Interviewer: The target is an RNase H type-1 domain-containing protein from unclassified Elusimicrobiota.

Target sequence: MKELVLYADGASRGNPGNAGIGVIVYDKTGKVVKTVSKYIGKTTNNVAEYNAFLTAFEEAEKLGAEKIKIFIDSELVFKQYLGEYKINNEALKVLLKKIRERVKVFSNVEVQHILRENNKEADKLANIALNIFEMGGG

Starting nanobody: QLQLVESGGGLVQAGGSLRLSCTASGSMDDAGWFRQGPGKEREFVAVIDKDGGYAYYVDSVKGRFTISRDNAKNTLYLQMNSLKSEDTAVYYCAAMDDGKERKVYWGKGTRVTVSS

Here is the predicted structure of the unmutated complex.
Amino acid sequence: MKELVLYADGASRGNPGNAGIGVIVYDKTGKVVKTVSKYIGKTTNNVAEYNAFLTAFEEAEKLGAEKIKIFIDSELVFKQYLGEYKINNEALKVLLKKIRERVKVFSNVEVQHILRENNKEADKLANIALNIFEMGGG
Amino acid sequence: QLQLVESGGGLVQAGGSLRLSCTASGSMDDAGWFRQGPGKEREFVAVIDKDGGYAYYVDSVKGRFTISRDNAKNTLYLQMNSLKSEDTAVYYCAAMDDGKERKVYWGKGTRVTVSS
């Protein structure tokens, strides 16, 4: 899978609160080749968004992608990634550093900011993870 | 109040197949299956979103179990293939209601026994 398109979203129920991430991966023909739905513990919404973004890079690397396009709906994460917003939060700095190291493994990385209504699939995956946790098996 | 009734459990030989059903008294949001084996805690098996577009499974059942739903019948399914003795458990249907409270409801369970 030389070229992949990924959508990522983080969700939390409270800020901080129980948090989940969703990632959906498409090949260049638009076929879904991977989904991730994962509970990540209690954290802030921004940490969840960054974790989803990092996970998209990690999944693309596992799939052997050389060129990737990642869509996110968090303006803060997008602008901090571009270097247009300052980062004062140490946890977010750590996550961005990890992301920048992952960027180096690809021949081409494109990141785009999209509207929330255009990220519904990744949002559903993040909420599935939270619903699994809340159903809990107890 | 959402009521959930499981069916389809039974005795099956290892390597065999079984299909569980869960009929709800009304619309379900996200819904899933959990199981409790002898002497074990209840564990997550599978979940499917409201529209049926996404399913997620515990690793031990990936490739063998398939969750699905028929929203016209308010029914959730679990197709279980290539059954193993460790799949022996009471299987519970769980669903969130279709309201703002996100309350979780449970069925009473259906027993699956996998013989060697």
């Amino acid at each position: 899978m030389k070229e992949l398109v990924l959508y990522a979203d983080g969700a939390s129920r409270g800020n901080p609160g129980n948090a989940g991430i969703g990632v959906i991966v498409y090949d260049k023909t638009g076929k879904v080749v991977k989904t991730v739905s994962k509970y990540i513990g209690k954290t802030t919404n921004n940490v969840a968004e960054y974790n989803a973004f990092l996970t998209a890079f990690e999944e693309a690397e596992k799939l052997g992608a050389e060129k990737i396009k990642i869509f996110i709906d968090s303006e803060l994460v997008f602008k901090q990634y571009l270097g247009e917003y300052k980062i004062n939060n140490e946890a977010l700095k750590v996550l961005l550093k990890k992301i920048r190291e992952r960027v180096k493994v690809f021949s081409n990385v494109e990141v785009q900011h999209i509207l929330r209504e255009n990220n519904k699939e990744a949002d559903k995956l993040a909420n599935i993870a939270l619903n699994i946790f809340e159903m809990g098996g107890g | 109040q959402l009521q959930l009734v499981e069916s389809g459990g039974g005795l099956v030989q290892a390597g065999g197949s079984l299909r569980l059903s869960c009929t709800a008294s009304g619309s379900m949001d996200d819904a899933g299956w959990f199981r409790q084996g002898p002497g074990k805690e209840r564990e997550f098996v599978a979940v499917i979103d409201k529209d049926g577009g996404y399913a997620y499974y515990v690793d031990s059942v990936k490739g063998r179990f398939t969750i699905s739903r028929d929203n016209a019948k308010n029914t959730l399914y679990l197709q279980m293939n290539s059954l193993k003795s460790e799949d022996t458990a009471v299987y519970y249907c769980a669903a969130m209601d279709d309201g703002k409270e996100r309350k979780v409801y449970w069925g009473k369970g259906t027993r699956v026994t996998v013989s060697s």

Designer: All the structures and binding outcomes here are computed predictions, and none comes from a measurement.

Interviewer: Numbering sequentially along each chain, the first round swaps in D30E, in the binder's CDR1 loop. What happens?

Designer: The starting design has no reliable placement on the target, so D30's contacts are unknown. Predicted affinity stays about level, and the swap is dropped. Glutamate extends the same charge a little farther, but the placement remains uncertain.

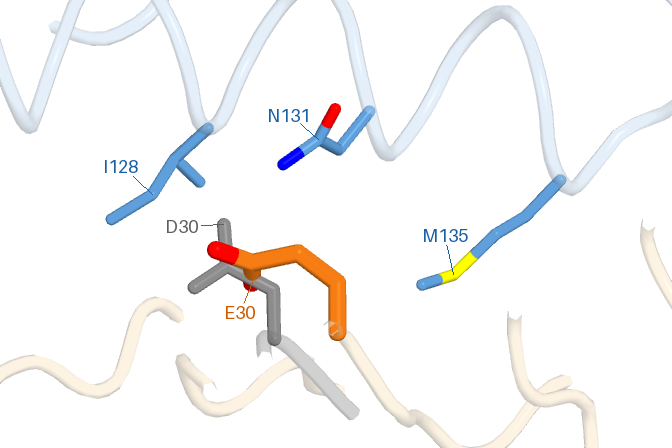
Binder swap D30E, with the old side chain in gray, the new one in orange, and target I128, N131 and M135 in blue. Only one of the repeated predictions is pictured each time, with dashes for its possible hydrogen bonds; the text goes by what most predictions agree on, which may be fewer bonds.

Interviewer: What about removing that side chain with D30G?

Designer: It underperforms the starting design in silico. The complex is still unresolved, so contacts offer no explanation, though glycine may loosen the loop or remove a useful acidic group.

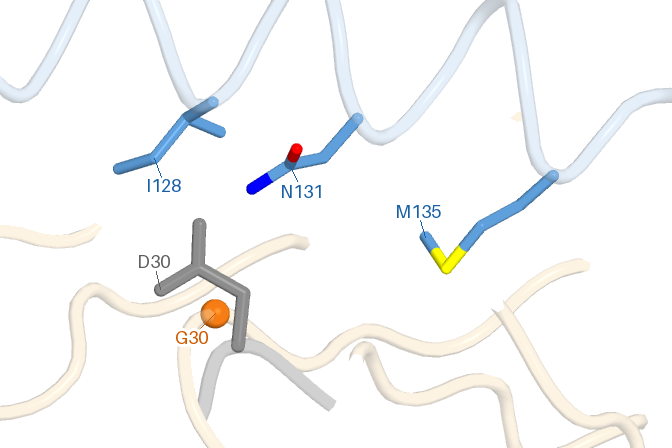
Binder swap D30G, with target I128, N131 and M135.

Interviewer: And D51Y, in CDR2?

Designer: D51 has no assignable partner either. Trading its charge for an aromatic ring leaves predicted binding about the same and the placement unsettled, so aspartate stays.

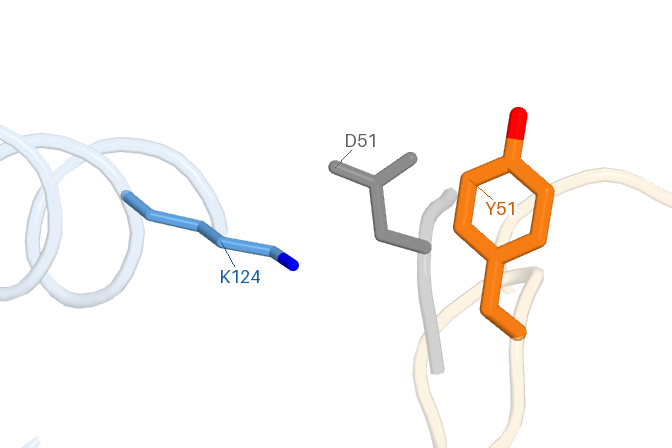
Binder swap D51Y, with target K124.

Interviewer: How does K100P, in CDR3, fare?

Designer: What the lysine touches is unclear, and predicted affinity hardly moves. Proline removes a positive charge and restricts the backbone, but no dependable binding mode emerges. It is not kept.

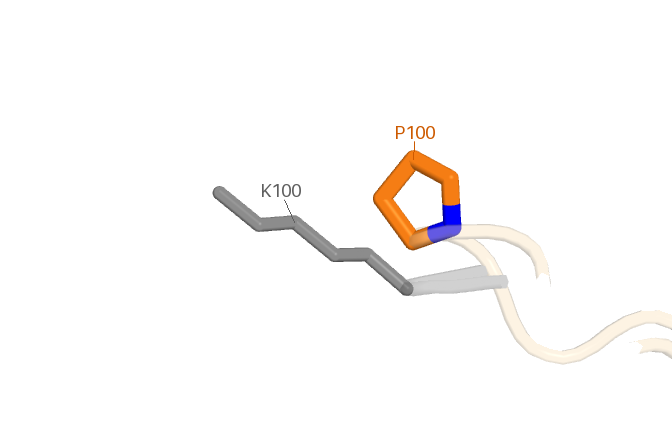
Binder swap K100P, with the old binder laid onto the new pose and no target residue near enough to draw.

Interviewer: What does R102Y do in the same loop?

Designer: Arginine's partners are likewise unknown, and the variant performs on a par with the start in silico. The tyrosine does take a defined position against target R13, where a ring can suit the flat guanidinium group. That contact brings no clear advantage, so R102 stays.

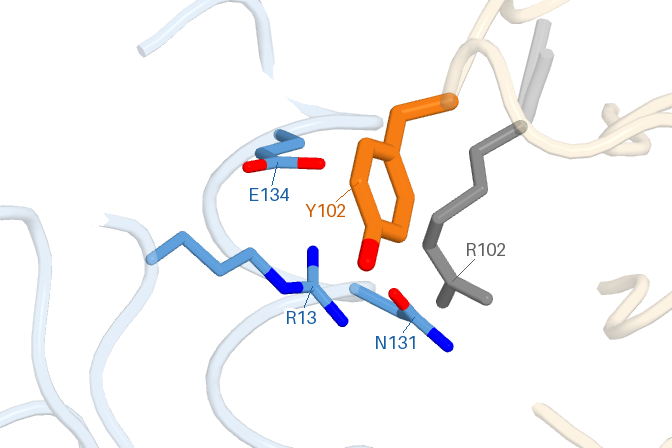
Binder swap R102Y, with target R13, N131 and E134.

Interviewer: And R102P?

Designer: Again, predicted binding is essentially unchanged and the swap is set aside. Proline has no trustworthy contacts. Since such different residues fare alike, this position probably matters little in the starting design.

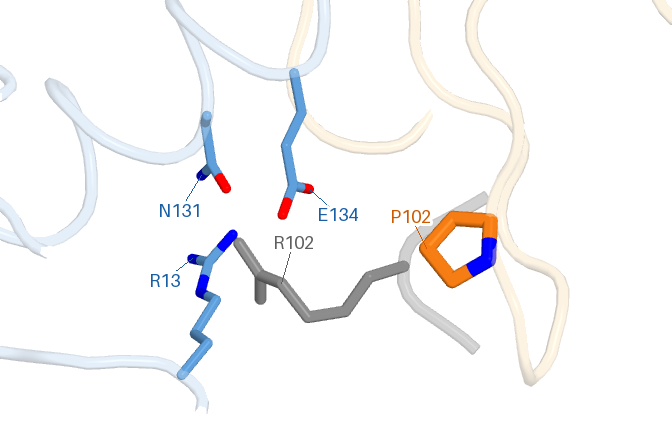
Binder swap R102P, with target R13, N131 and E134.

Interviewer: Farther along CDR3, what about V104M?

Designer: Valine's contacts cannot be assigned. The swap is predicted to weaken binding, and the binder's position remains in doubt. Perhaps a long, flexible side chain suits this spot less than a compact, branched one.

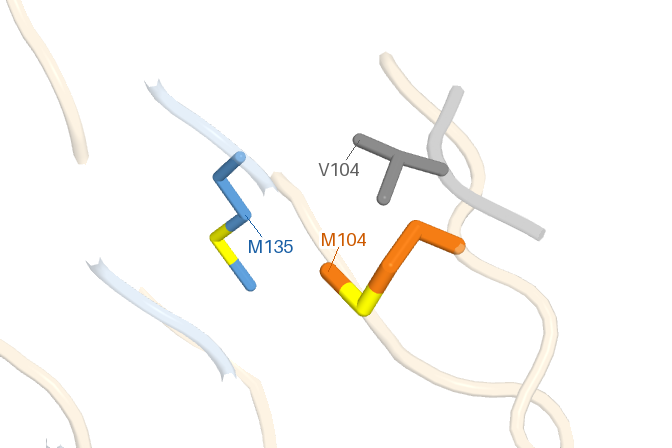
Binder swap V104M, with target M135.

Interviewer: How about A94M, at the base of CDR3?

Designer: Alanine has no established partner in the starting design. Predicted affinity falls. There is no reliable complex to show why, but methionine may need more room than is available.

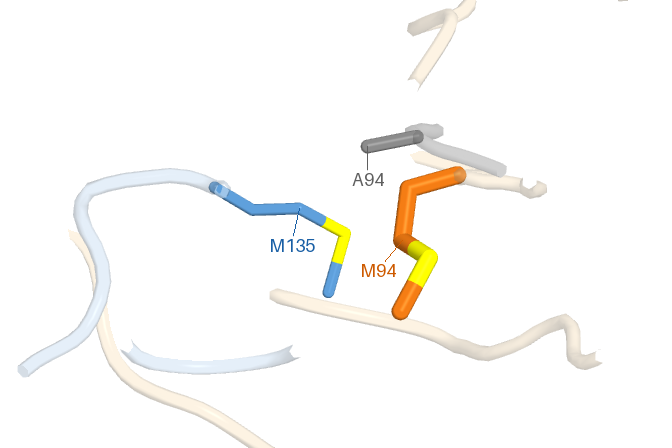
Binder swap A94M, with target M135.

Interviewer: Back in CDR2, what comes of Y54K?

Designer: The tyrosine's neighbours on the target are uncertain at this stage. Lysine is predicted to diminish binding, so the start remains the best design so far. Losing a broad aromatic surface is a plausible cause, though the variant cannot be placed with confidence.

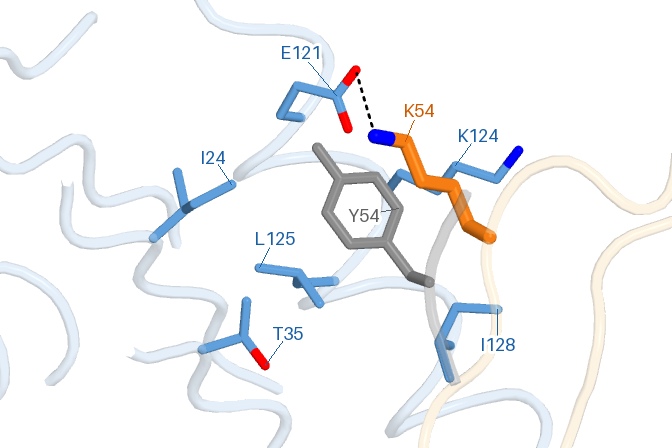
Binder swap Y54K, with target I24, T35, E121, K124, L125 and I128.

Interviewer: What about V104I?

Designer: This adds a carbon to the valine whose contacts are unresolved. It is predicted to strengthen binding and becomes the best design so far. The binder now has a defined placement, with I104 resting against target E134 and M135. Unlike methionine, isoleucine keeps valine's branch near the backbone, so it may gain reach while holding a suitable shape.

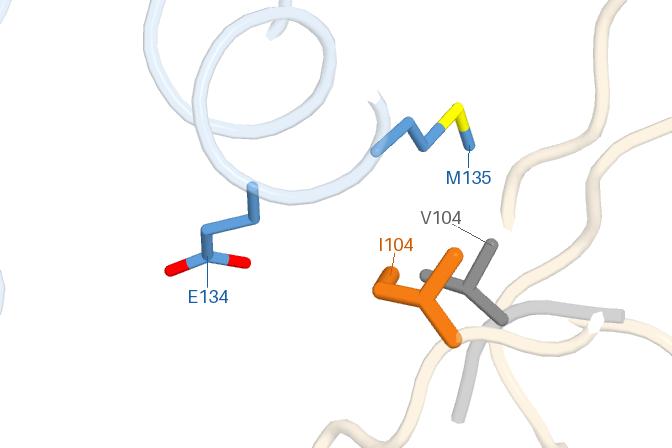
Binder swap V104I, with target E134 and M135.

Interviewer: With I104 carried forward, what does G32V do?

Designer: G32, at the end of CDR1, makes no lasting contact with the target. Predicted affinity falls sharply, and the defined placement is lost. Valine may crowd nearby binder residues or obstruct the target's approach, so glycine stays.

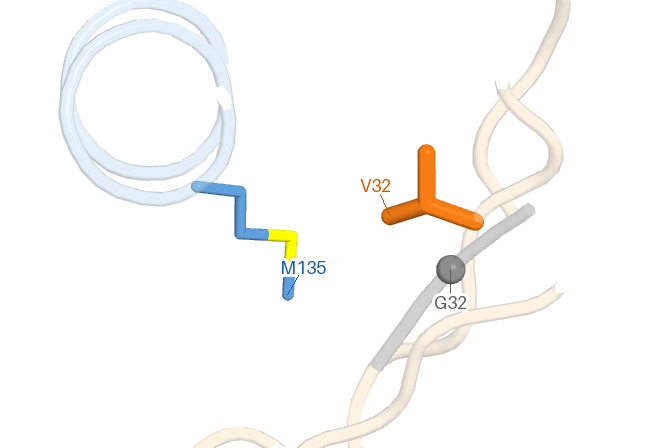
Binder swap G32V, with target M135.

Interviewer: And A94Y?

Designer: In the best design so far, A94 just grazes target M135. Tyrosine underperforms by a wide margin in silico, and the complex again becomes uncertain. Together with A94M, this suggests a tight space that needs a small side chain.

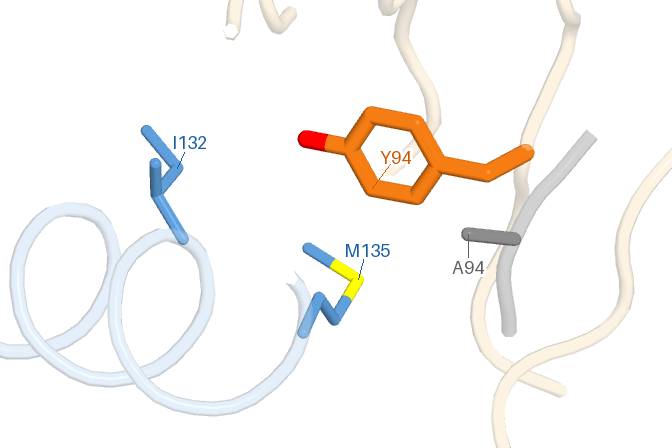
Binder swap A94Y, with target I132 and M135.

Interviewer: What happens with M96V, in CDR3?

Designer: M96 lies against target N131. The swap is predicted to boost binding greatly and is kept. V96 still meets N131, while binder Y54 gains contact with target I128. The shorter, branched side chain may let the whole binding face settle more snugly, which would explain a gain in another loop.

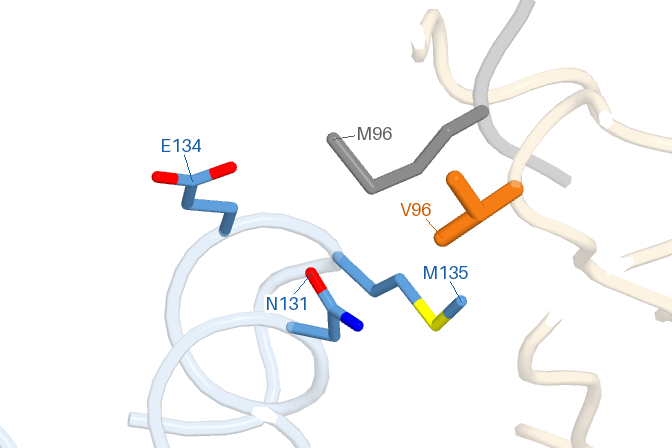
Binder swap M96V, with target N131, E134 and M135.

Interviewer: On top of I104 and V96, how does D97S fare?

Designer: D97 has no consistent partner on the target. Predicted affinity rises, making this the best design so far. Serine has no consistent partner either, so contacts do not explain the gain. Removing a charge might favor a useful loop shape.

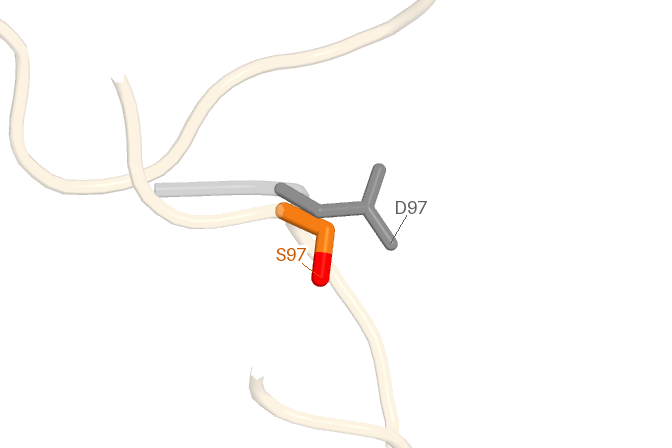
Binder swap D97S, with no target residue close enough to draw.

Interviewer: And G53T, in CDR2?

Designer: G53 does not steadily engage the target. The variant outperforms the best design so far in silico and replaces it. Threonine makes no steady contact either, so the effect is presumably indirect, perhaps a firmer backbone beside binder Y54.

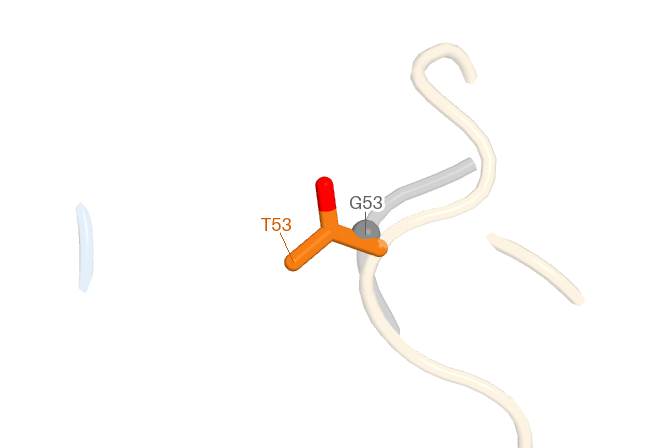
Binder swap G53T, with no target residue within drawing range.

Interviewer: Which design is best overall?

Designer: The one combining G53T, M96V, D97S and V104I. It has a confidently modelled interface and is predicted to bind far better than the start.

Final nanobody: QLQLVESGGGLVQAGGSLRLSCTASGSMDDAGWFRQGPGKEREFVAVIDKDGTYAYYVDSVKGRFTISRDNAKNTLYLQMNSLKSEDTAVYYCAAVSDGKERKIYWGKGTRVTVSS

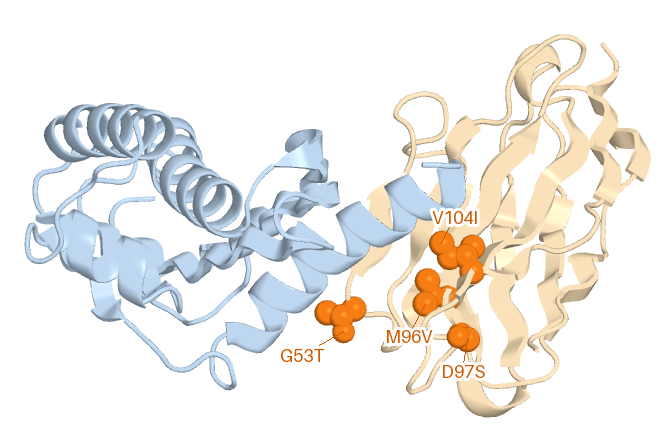
The whole final complex, with the target in pale blue, the binder in pale orange, and side chains that differ from the start as orange spheres.

Interviewer: What does this target want from a binder?

Designer: The predictions favor nonpolar cover for its helical surface. Binder F44 and V47 meet target I132, while binder F34, A94, I104 and W106 gather around target M135. Binder Y54 and Y56 cover target L125 and I128 and reach the neighbouring strands, with Y54 hydrogen-bonding to target E121 and Y56 to target T35.

Acidic side chains supply further polar contacts. Binder D49 and D51 form salt bridges with target K124, and binder D30 hydrogen-bonds to target N131. D51Y is neutral in the starting design, though, so that salt bridge is not shown to be essential. Binder R102 sits near the like-charged target R13, but neither early replacement helps.

Interviewer: And what should be kept or avoided?

Designer: On the binder, the predictions favor branched nonpolar residues, valine at 96 and isoleucine at 104, over methionine at either. They also favor tyrosine at 54, with threonine at 53 and serine at 97 as likely indirect support. They disfavor glycine at 30, lysine at 54 and, most strongly, added bulk at 32 and 94, where glycine and alanine appear to leave the room this interface needs.